# Edits to a nanobody against an Actinomycetota cyclase

Target, a cyclase from Actinomycetota: MPTLHIEHAIADFAQWTAAFDRFAEFRARAGVRAHRVQRPVDDPAYVVIDLDFDTTGEAQKFLRFLQEQVWPSRENAPALIGTPQTKILEPADRRTS

Starting nanobody (VHH), numbered sequentially along the chain: QVQLVESGGGLVQAGGSLRLSCAASGFTSSDFGMGWYRQAPGKEREFVAAIDSYFDLTYYADSVKGRFTISRDNAKNTVYLQMNSLKPEDTAVYYCAVKLKFSPSMVEGYAYWGQGTQVTVSS

A model of the two together, with the target as the first chain:
Amino acid sequence: MPTLHIEHAIADFAQWTAAFDRFAEFRARAGVRAHRVQRPVDDPAYVVIDLDFDTTGEAQKFLRFLQEQVWPSRENAPALIGTPQTKILEPADRRTS
Amino acid sequence: QVQLVESGGGLVQAGGSLRLSCAASGFTSSDFGMGWYRQAPGKEREFVAAIDSYFDLTYYADSVKGRFTISRDNAKNTVYLQMNSLKPEDTAVYYCAVKLKFSPSMVEGYAYWGQGTQVTVSS
């Protein structure tokens, strides 16, 4: 199951959480199967998000949506500081013998 | 300038079908969704259906779920409303609308509106 990994600085975690939660139904309908939200132990002004999808194509499409429509918008991303760092990840296969 | 041109309205017997079209033009940036509203005589305009531009997610008023289907041809900037199993209470002027700014609400945020097309469903 591929994962869109996102991390970035934030102005306020409660503000970020409120904005994130407004999109809950939209995320589910747009293909996000599960999410995880974490914060660095030593940096309370930062967030790490993983979003799981069925396909890498869905993850890529959702990343473009965030880049084009959500992150540039103060109304939709009021707590965002700086430019999010992202990776689209897949399970790494390991050979066994 | 934004232009929205509706077509496909008319008179139909109850239980019948109609397909509405709305061609959109005149914006220089991508839209974020198109939808349909309707207004019956003596009533307020009400939401019918919408489709977003990124994921083609569809939204319907409860009164039309299962009977109406919204779809979109992005190459033509045209949205369609397939209306099946029509009832006399579906009689209204149907308006096409477009939003040019994303929001998670598909019911609000429509800034531009067409002139409307009449749908009349006889009993």
């Amino acid at each position: 199951m591929p994962t869109l990994h996102i991390e970035h600085a934030i102005a306020d975690f409660a503000q970020w959480t409120a904005a994130f939660d407004r999109f809950a139904e939209f995320r589910a309908r747009a293909g996000v199967r599960a999410h995880r939200v974490q914060r660095p132990v030593d940096d309370p002004a930062y967030v790490v998000i993983d979003l799981d999808f069925d396909t890498t194509g869905e993850a890529q499409k959702f990343l473009r949506f965030l880049q084009e429509q959500v992150w540039p918008s103060r109304e939709n991303a009021p707590a965002l500081i700086g430019t999010p760092q992202t990776k689209i990840l897949e399970p790494a296969d390991r050979r066994t013998s | 300038q934004v232009q929205l041109v509706e077509s496909g309205g008319g008179l139909v017997q109850a239980g019948g079908s109609l397909r509405l079209s709305c061609a959109a033009s005149g914006f220089t940036s991508s839209d974020f969704g198109m939808g349909w509203y309707r207004q019956a005589p003596g009533k307020e305009r009400e939401f019918v259906a919408a489709i977003d531009s990124y994921f083609d997610l569809t939204y319907y008023a409860d009164s039309v779920k299962g009977r109406f289907t919204i779809s979109r041809d992005n190459a033509k900037n045209t949205v369609y409303l397939q209306m099946n199993s029509l009832k006399p209470e579906d009689t209204a002027v149907y308006y096409c609308a477009v939003k040019l700014k994303f929001s998670p609400s598909m019911v609000e945020g429509y800034a531009y509106w067409g002139q409307g097309t009449q749908v009349t469903v006889s009993s």

All structures and effects described here were predicted by computation, and none was measured experimentally.

Trial 1. Tyr59Gln, in the binder's CDR2, scored level with the starting design, which remained the template (the best design so far). Tyr59 lay against target Arg29, whereas glutamine only grazed it, so this contact appeared to contribute little.

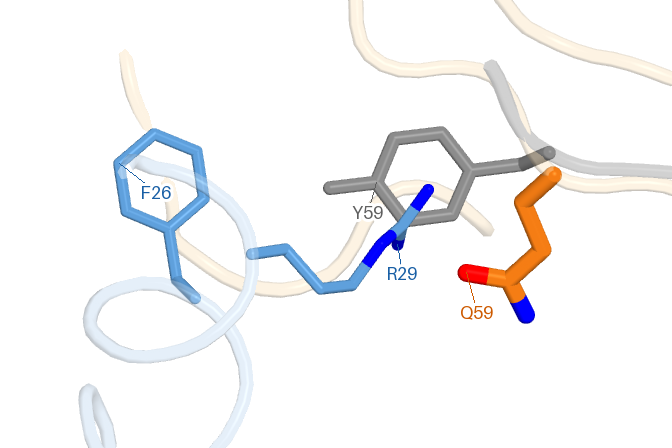
Tyr59Gln beside target Phe26 and Arg29, with the old side chain gray, the new one orange and target residues blue. The close-ups each come from a single predicted structure, whose polar contacts are dashed; the discussion ignores those that don't recur across predictions.

Trial 2. Phe55Leu, in CDR2, was inferior by the score and was dropped. Phe55 packed against target Phe26, Ala30, Lys61, Phe62 and Phe65, a largely hydrophobic helical surface. Leucine added a backbone hydrogen bond to Lys61 but no longer reached Ala30 or Phe62, and binder Thr58 lost its backbone hydrogen bond to target Arg29. The smaller side chain probably filled the site less completely.

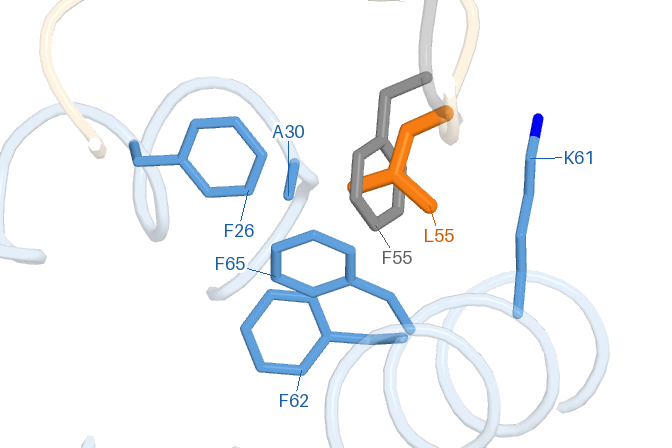
Phe55Leu with target Phe26, Ala30, Lys61, Phe62 and Phe65.

Trial 3. Tyr54Arg, in CDR2, had a strongly negative predicted effect and was not kept. Tyr54 had rested on target Phe65, Glu68 and Gln69 while hydrogen bonding to Glu68. The variant could not be placed reliably on the target, leaving no arginine contacts to interpret.

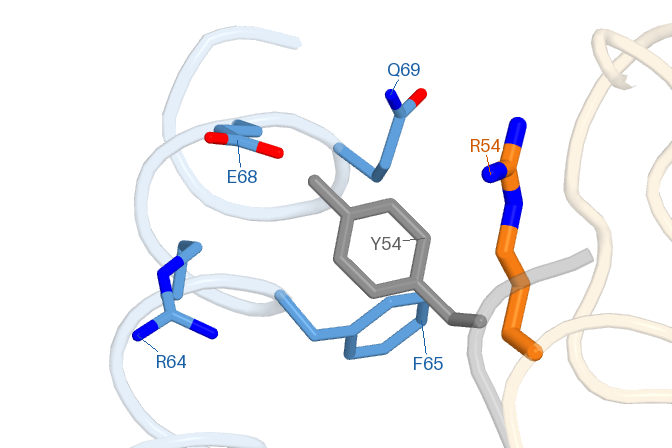
Tyr54Arg with target Arg64, Phe65, Glu68 and Gln69.

Trial 4. Tyr54Phe together with Phe55Ile was far inferior to the template, which stood. Again the modelled binding position was uncertain. One edit removed the hydroxyl suited to bonding with target Glu68, and the other removed the ring lying against target Phe26, Phe62 and Phe65. Either or both could have been responsible.

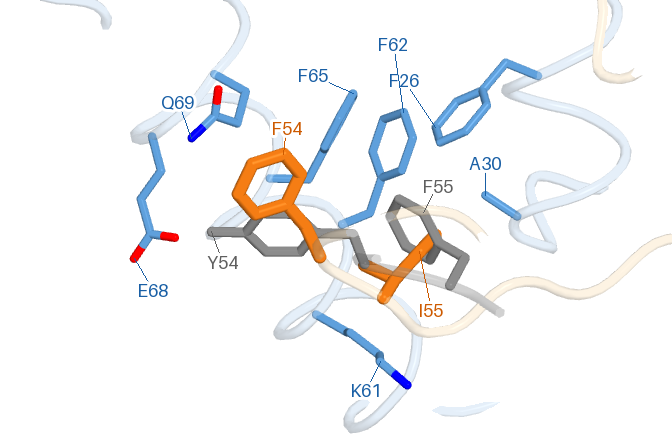
Tyr54Phe and Phe55Ile with target Phe26, Ala30, Lys61, Phe62, Phe65, Glu68 and Gln69.

Trial 5. Phe32Ser, in CDR1, was superior by the score and became the template. Phe32 had packed against target Gln69, while serine made no lasting contact. Binder Leu57 also lost touch with target Ala30, and binder Lys101 lost its salt bridge to target Glu75. These losses did not account for the gain.

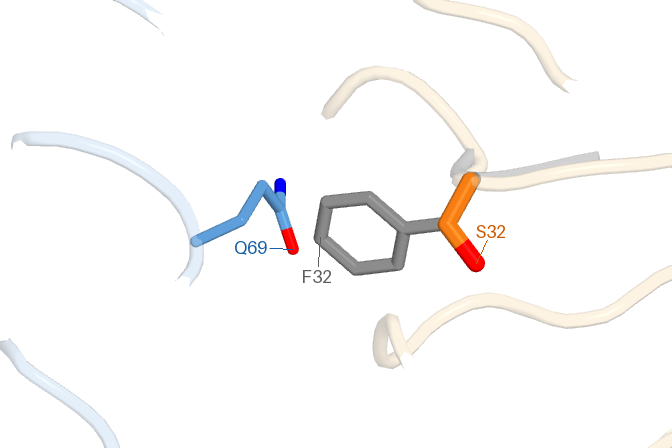
Phe32Ser beside target Gln69.

Trial 6. For Leu57Trp, in CDR2, the predicted effect was strongly negative, and leucine was retained. Tryptophan kept leucine's contacts with target Phe26 and Arg29, reached Ala30 and hydrogen bonded to the Arg29 backbone. Elsewhere, binder Pro104 lost its packing against target Arg22. The bulky indole may have shifted the binder at a cost that outweighed its local gains.

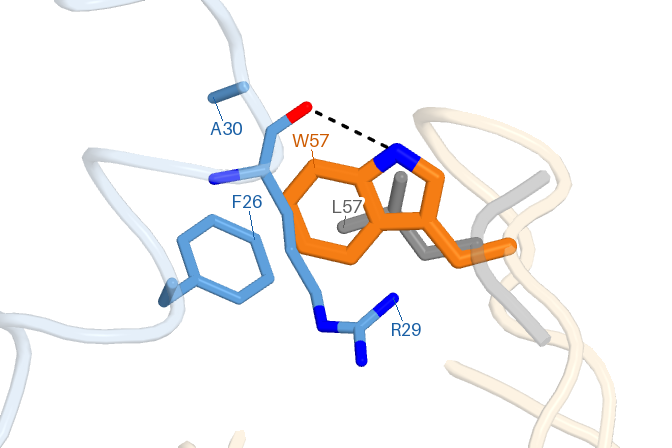
Leu57Trp with target Phe26, Arg29 and Ala30.

Trial 7. Leu100Thr, in CDR3, had a neutral predicted effect and was not adopted. Both residues only brushed target Gln69, which suggested that the hydrophobic side chain mattered little to the interface.

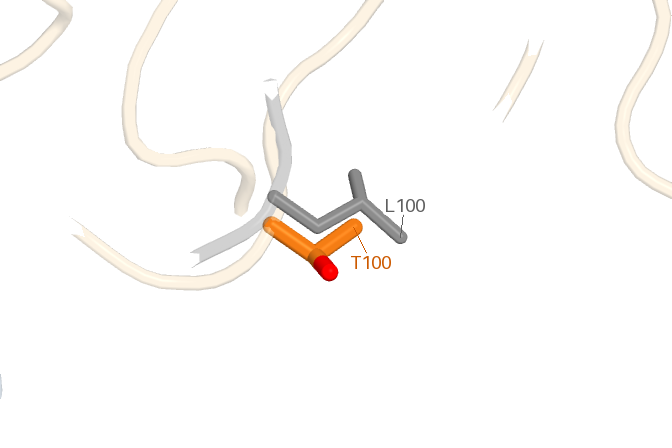
Leu100Thr, with no target residue near enough to be drawn.

Trial 8. Leu57Ile left the score essentially unchanged, and the template stayed. Isoleucine preserved the packing on target Phe26 and Arg29 and added Ala30, while binder Asp52 came against Phe26. The position seemed to accept another aliphatic residue of the same size, without benefiting from the extra contacts.

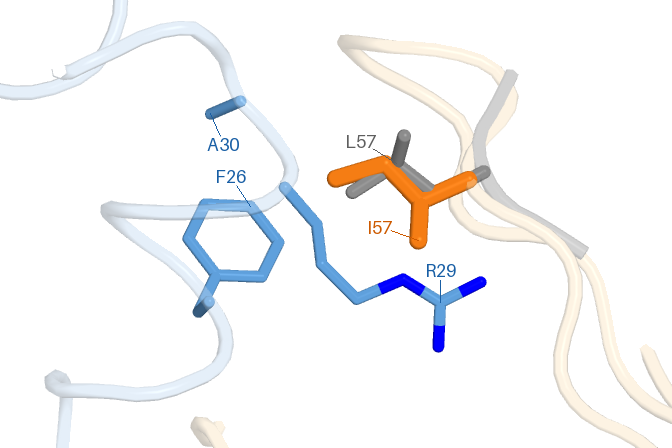
Leu57Ile with target Phe26, Arg29 and Ala30.

Trial 9. Tyr54Arg, now on the Ser32 template, was inferior by the score and was discarded. Here tyrosine hydrogen bonded to target Glu68 and Gln69. Arginine kept the packing on target Phe65 and Gln69 and a backbone hydrogen bond to target Lys61, but traded those two bonds for packing and a salt bridge with Glu68. Binder Lys101 also regained its salt bridge to target Glu75. Charge pairing apparently could not replace a rigid ring carrying a well-placed hydroxyl.

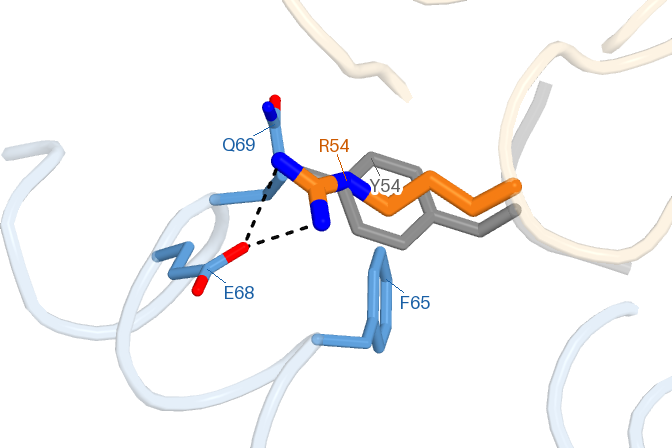
Tyr54Arg with target Phe65, Glu68 and Gln69.

Trial 10. Lys101Arg, in CDR3, was on a par with the template and was not carried forward. Each of these basic side chains made only glancing contact with target Gln69, consistent with a peripheral role.

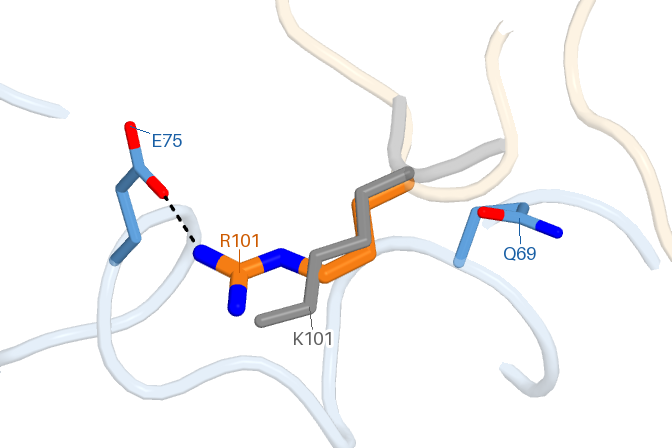
Lys101Arg with target Gln69 and Glu75.

Trial 11. Pro104Leu, in CDR3, had a positive predicted effect and was taken into the template. Proline packed against target Arg22 and Phe23, and leucine extended this to Phe26 on the same helix. Binder Leu100 also gained a backbone hydrogen bond to target Gln69. The longer nonpolar side chain probably covered the aromatic patch better, and removing proline may have let the loop adjust.

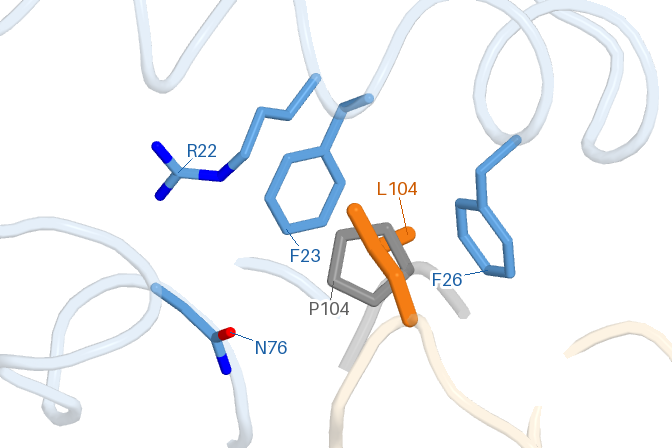
Pro104Leu with target Arg22, Phe23, Phe26 and Asn76.

Trial 12. Leu104Gly proved far inferior by the score, so Leu104 stayed. Lacking a side chain, glycine gave up the packing on target Arg22, Phe23 and Phe26. The order of leucine, then proline, then glycine suggested that nonpolar coverage mattered here more than backbone freedom.

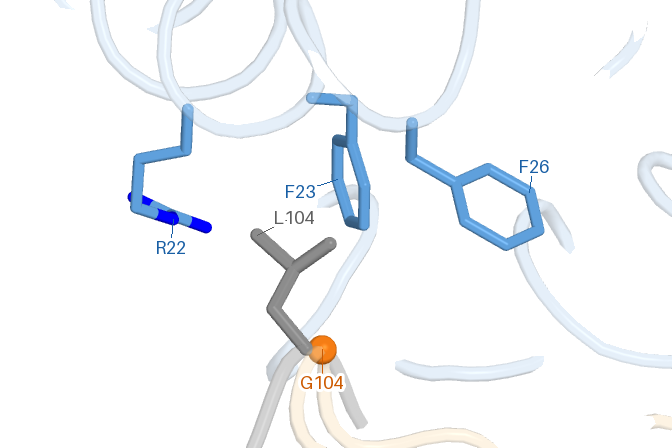
Leu104Gly with target Arg22, Phe23 and Phe26.

Trial 13. Ser32Phe in CDR1, combined with Ser105Asn in CDR3, was superior to the template, and both edits were kept. Ser32 had scarcely reached target Gln69. The restored phenylalanine packed against it and, unlike in the starting design, against target Phe26 and Phe65 as well. Binder Phe102 gained packing on target Asn76, while neither residue at position 105 made steady contact. The ring may have fitted better alongside the altered CDR3, but the two edits were not tested separately on this template, so neither could be credited alone.

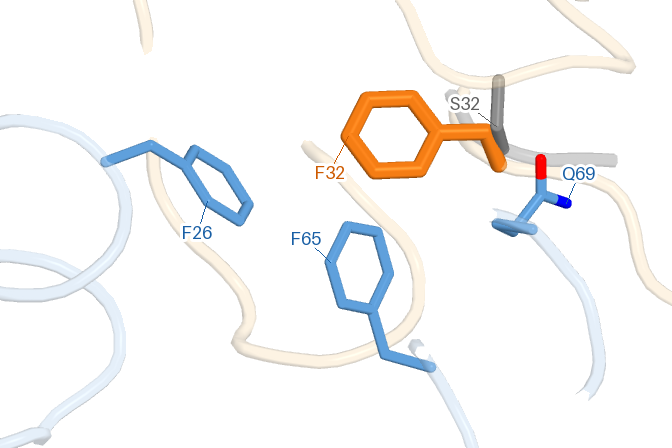
Ser32Phe with target Phe26, Phe65 and Gln69.

Trial 14. The predicted effect of Tyr54Asn was strongly negative, and the edit was rejected. Tyr54 spanned target Arg64, Phe65, Glu68 and Gln69, hydrogen bonding to the last two. Asparagine only packed on Phe65 and made a backbone hydrogen bond to target Lys61. Binder Ser30 also lost its hydrogen bond to Glu68, and binder Phe32 left target Phe26 and Phe65. Although polar, asparagine was probably too short to do the work of tyrosine.

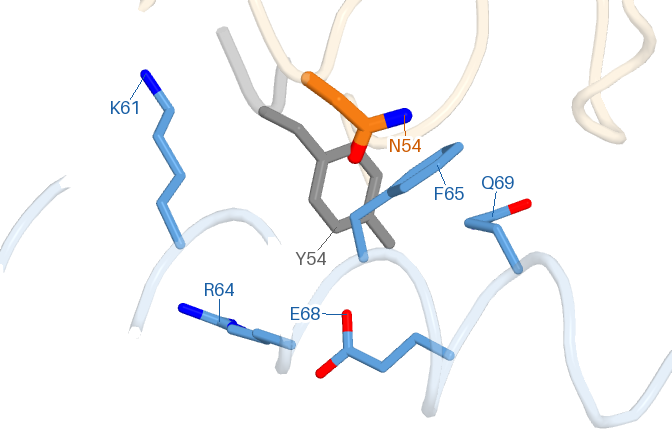
Tyr54Asn with target Lys61, Arg64, Phe65, Glu68 and Gln69.

Trial 15. Val107Ala, in CDR3, made no appreciable difference to the score and was not retained. Neither side chain engaged the target consistently. A new backbone hydrogen bond from binder Ser30 to target Gln69 brought no evident benefit.

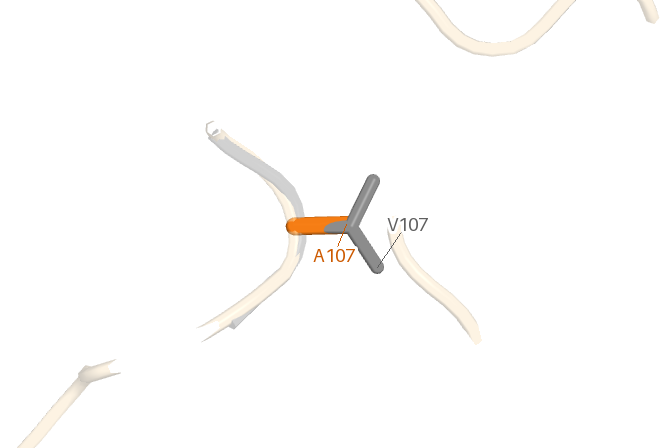
Val107Ala, with no target residue close enough to show.

Trial 16. Tyr54Phe with Tyr59Lys was far inferior by the score, leaving the template in place. Phe54 still packed on target Phe65 and Gln69 and made a backbone hydrogen bond to target Lys61, but it lost the bonds to Glu68 and Gln69 and the packing on Arg64 and Glu68. Lys59 did not hold the contact with target Arg29. Binder Ser30 and Phe32 suffered the same losses as in trial 14, while binder Asp52, Phe55 and Leu57 picked up target Phe26, Arg29 and Glu25, respectively. The missing hydroxyl was a plausible cause, but so was a lysine placed near the positively charged Arg29.

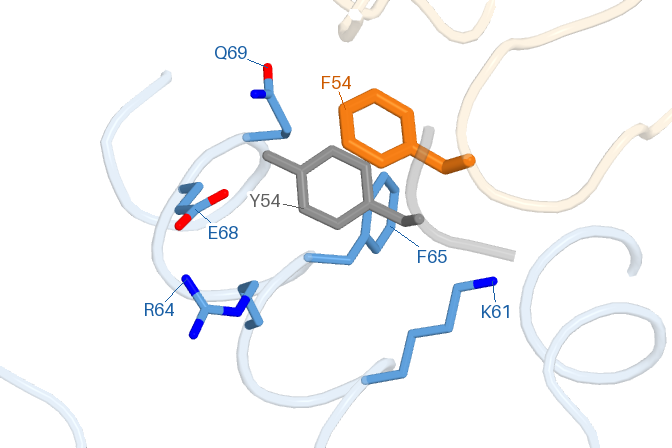
Tyr54Phe with target Lys61, Arg64, Phe65, Glu68 and Gln69.

Trial 17. Phe102Trp, in CDR3, had a large negative predicted effect and was set aside. Both rings packed against target Phe23, Phe26, Phe65, Gln69 and Asn76, but with tryptophan the backbone hydrogen bonds to Gln69 and Asn76 disappeared. Binder Ser30 lost its bond to target Glu68, and binder Phe32 no longer lay against Phe26 or Gln69. The larger ring probably pushed the loop out of a snug fit.

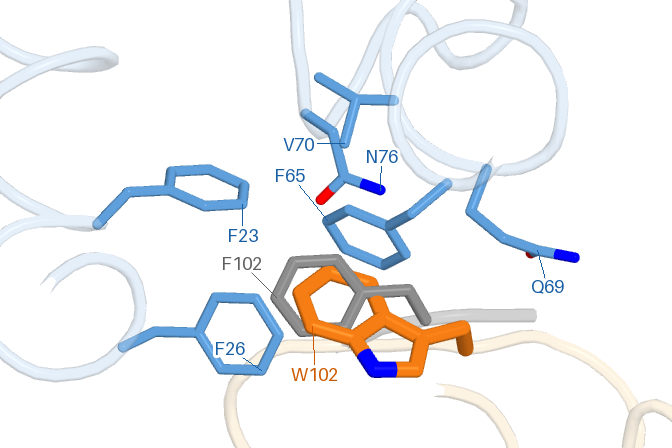
Phe102Trp with target Phe23, Phe26, Phe65, Gln69, Val70 and Asn76.

Trial 18. Ser103Thr, in CDR3, was equivalent to the template by the score and was not adopted. Neither residue made persistent contact with the target, so the added methyl group probably had little to act on.

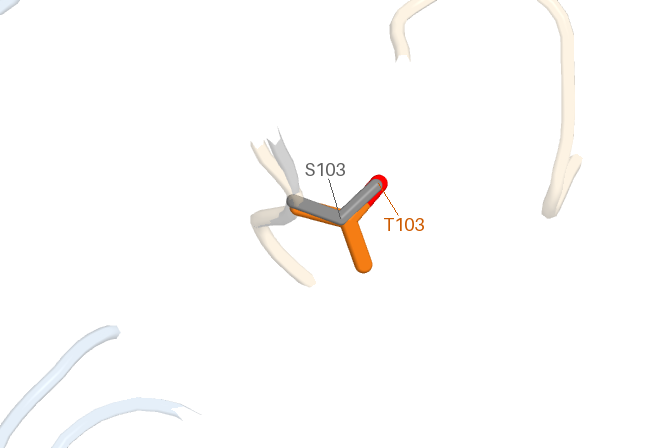
Ser103Thr, with no target residue within drawing range.

The best design overall came from trial 13. With position 32 back to phenylalanine, it differed from the start only by Pro104Leu and Ser105Asn. It was far superior to the start by the score, and its interface was predicted with confidence.

Final sequence: QVQLVESGGGLVQAGGSLRLSCAASGFTSSDFGMGWYRQAPGKEREFVAAIDSYFDLTYYADSVKGRFTISRDNAKNTVYLQMNSLKPEDTAVYYCAVKLKFSLNMVEGYAYWGQGTQVTVSS

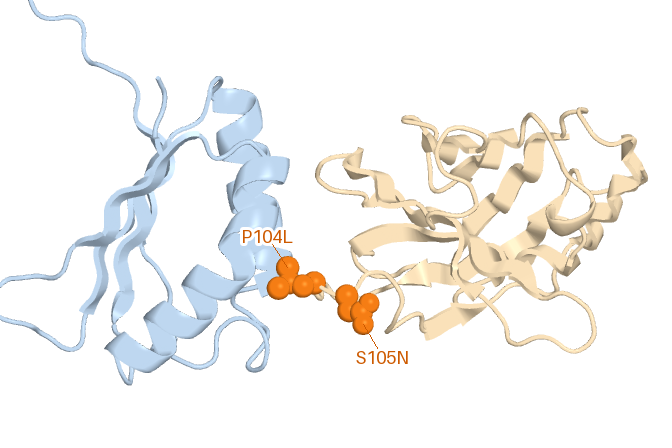
The final complex, with the target pale blue, the binder pale orange and side chains that differ from the start shown as orange spheres.

The predictions favored a binder that covered the target's aromatic helical surface (Phe23, Phe26, Phe62 and Phe65) and hydrogen bonded to the adjoining Glu68, Gln69 and Asn76. Binder positions 54, 55, 102 and 104 carried this interface. They called for tyrosine at 54, combining ring packing with hydrogen bonds, phenylalanine at 55 and 102, and a nonpolar side chain such as leucine at 104. Leucine or isoleucine suited position 57, and Phe32 was favored only in the company of Leu104 and Asn105. Binder positions 59, 100, 101, 103 and 107 tolerated the single edits tried.

The changes to avoid, according to the predictions, were replacing Tyr54, shrinking the side chain at 55, removing it at 104 and introducing tryptophan at 57 or 102. Added salt bridges or contacts did not by themselves make a design superior, and a close fit to the aromatic surface with its bordering hydrogen bonds intact appeared to matter more.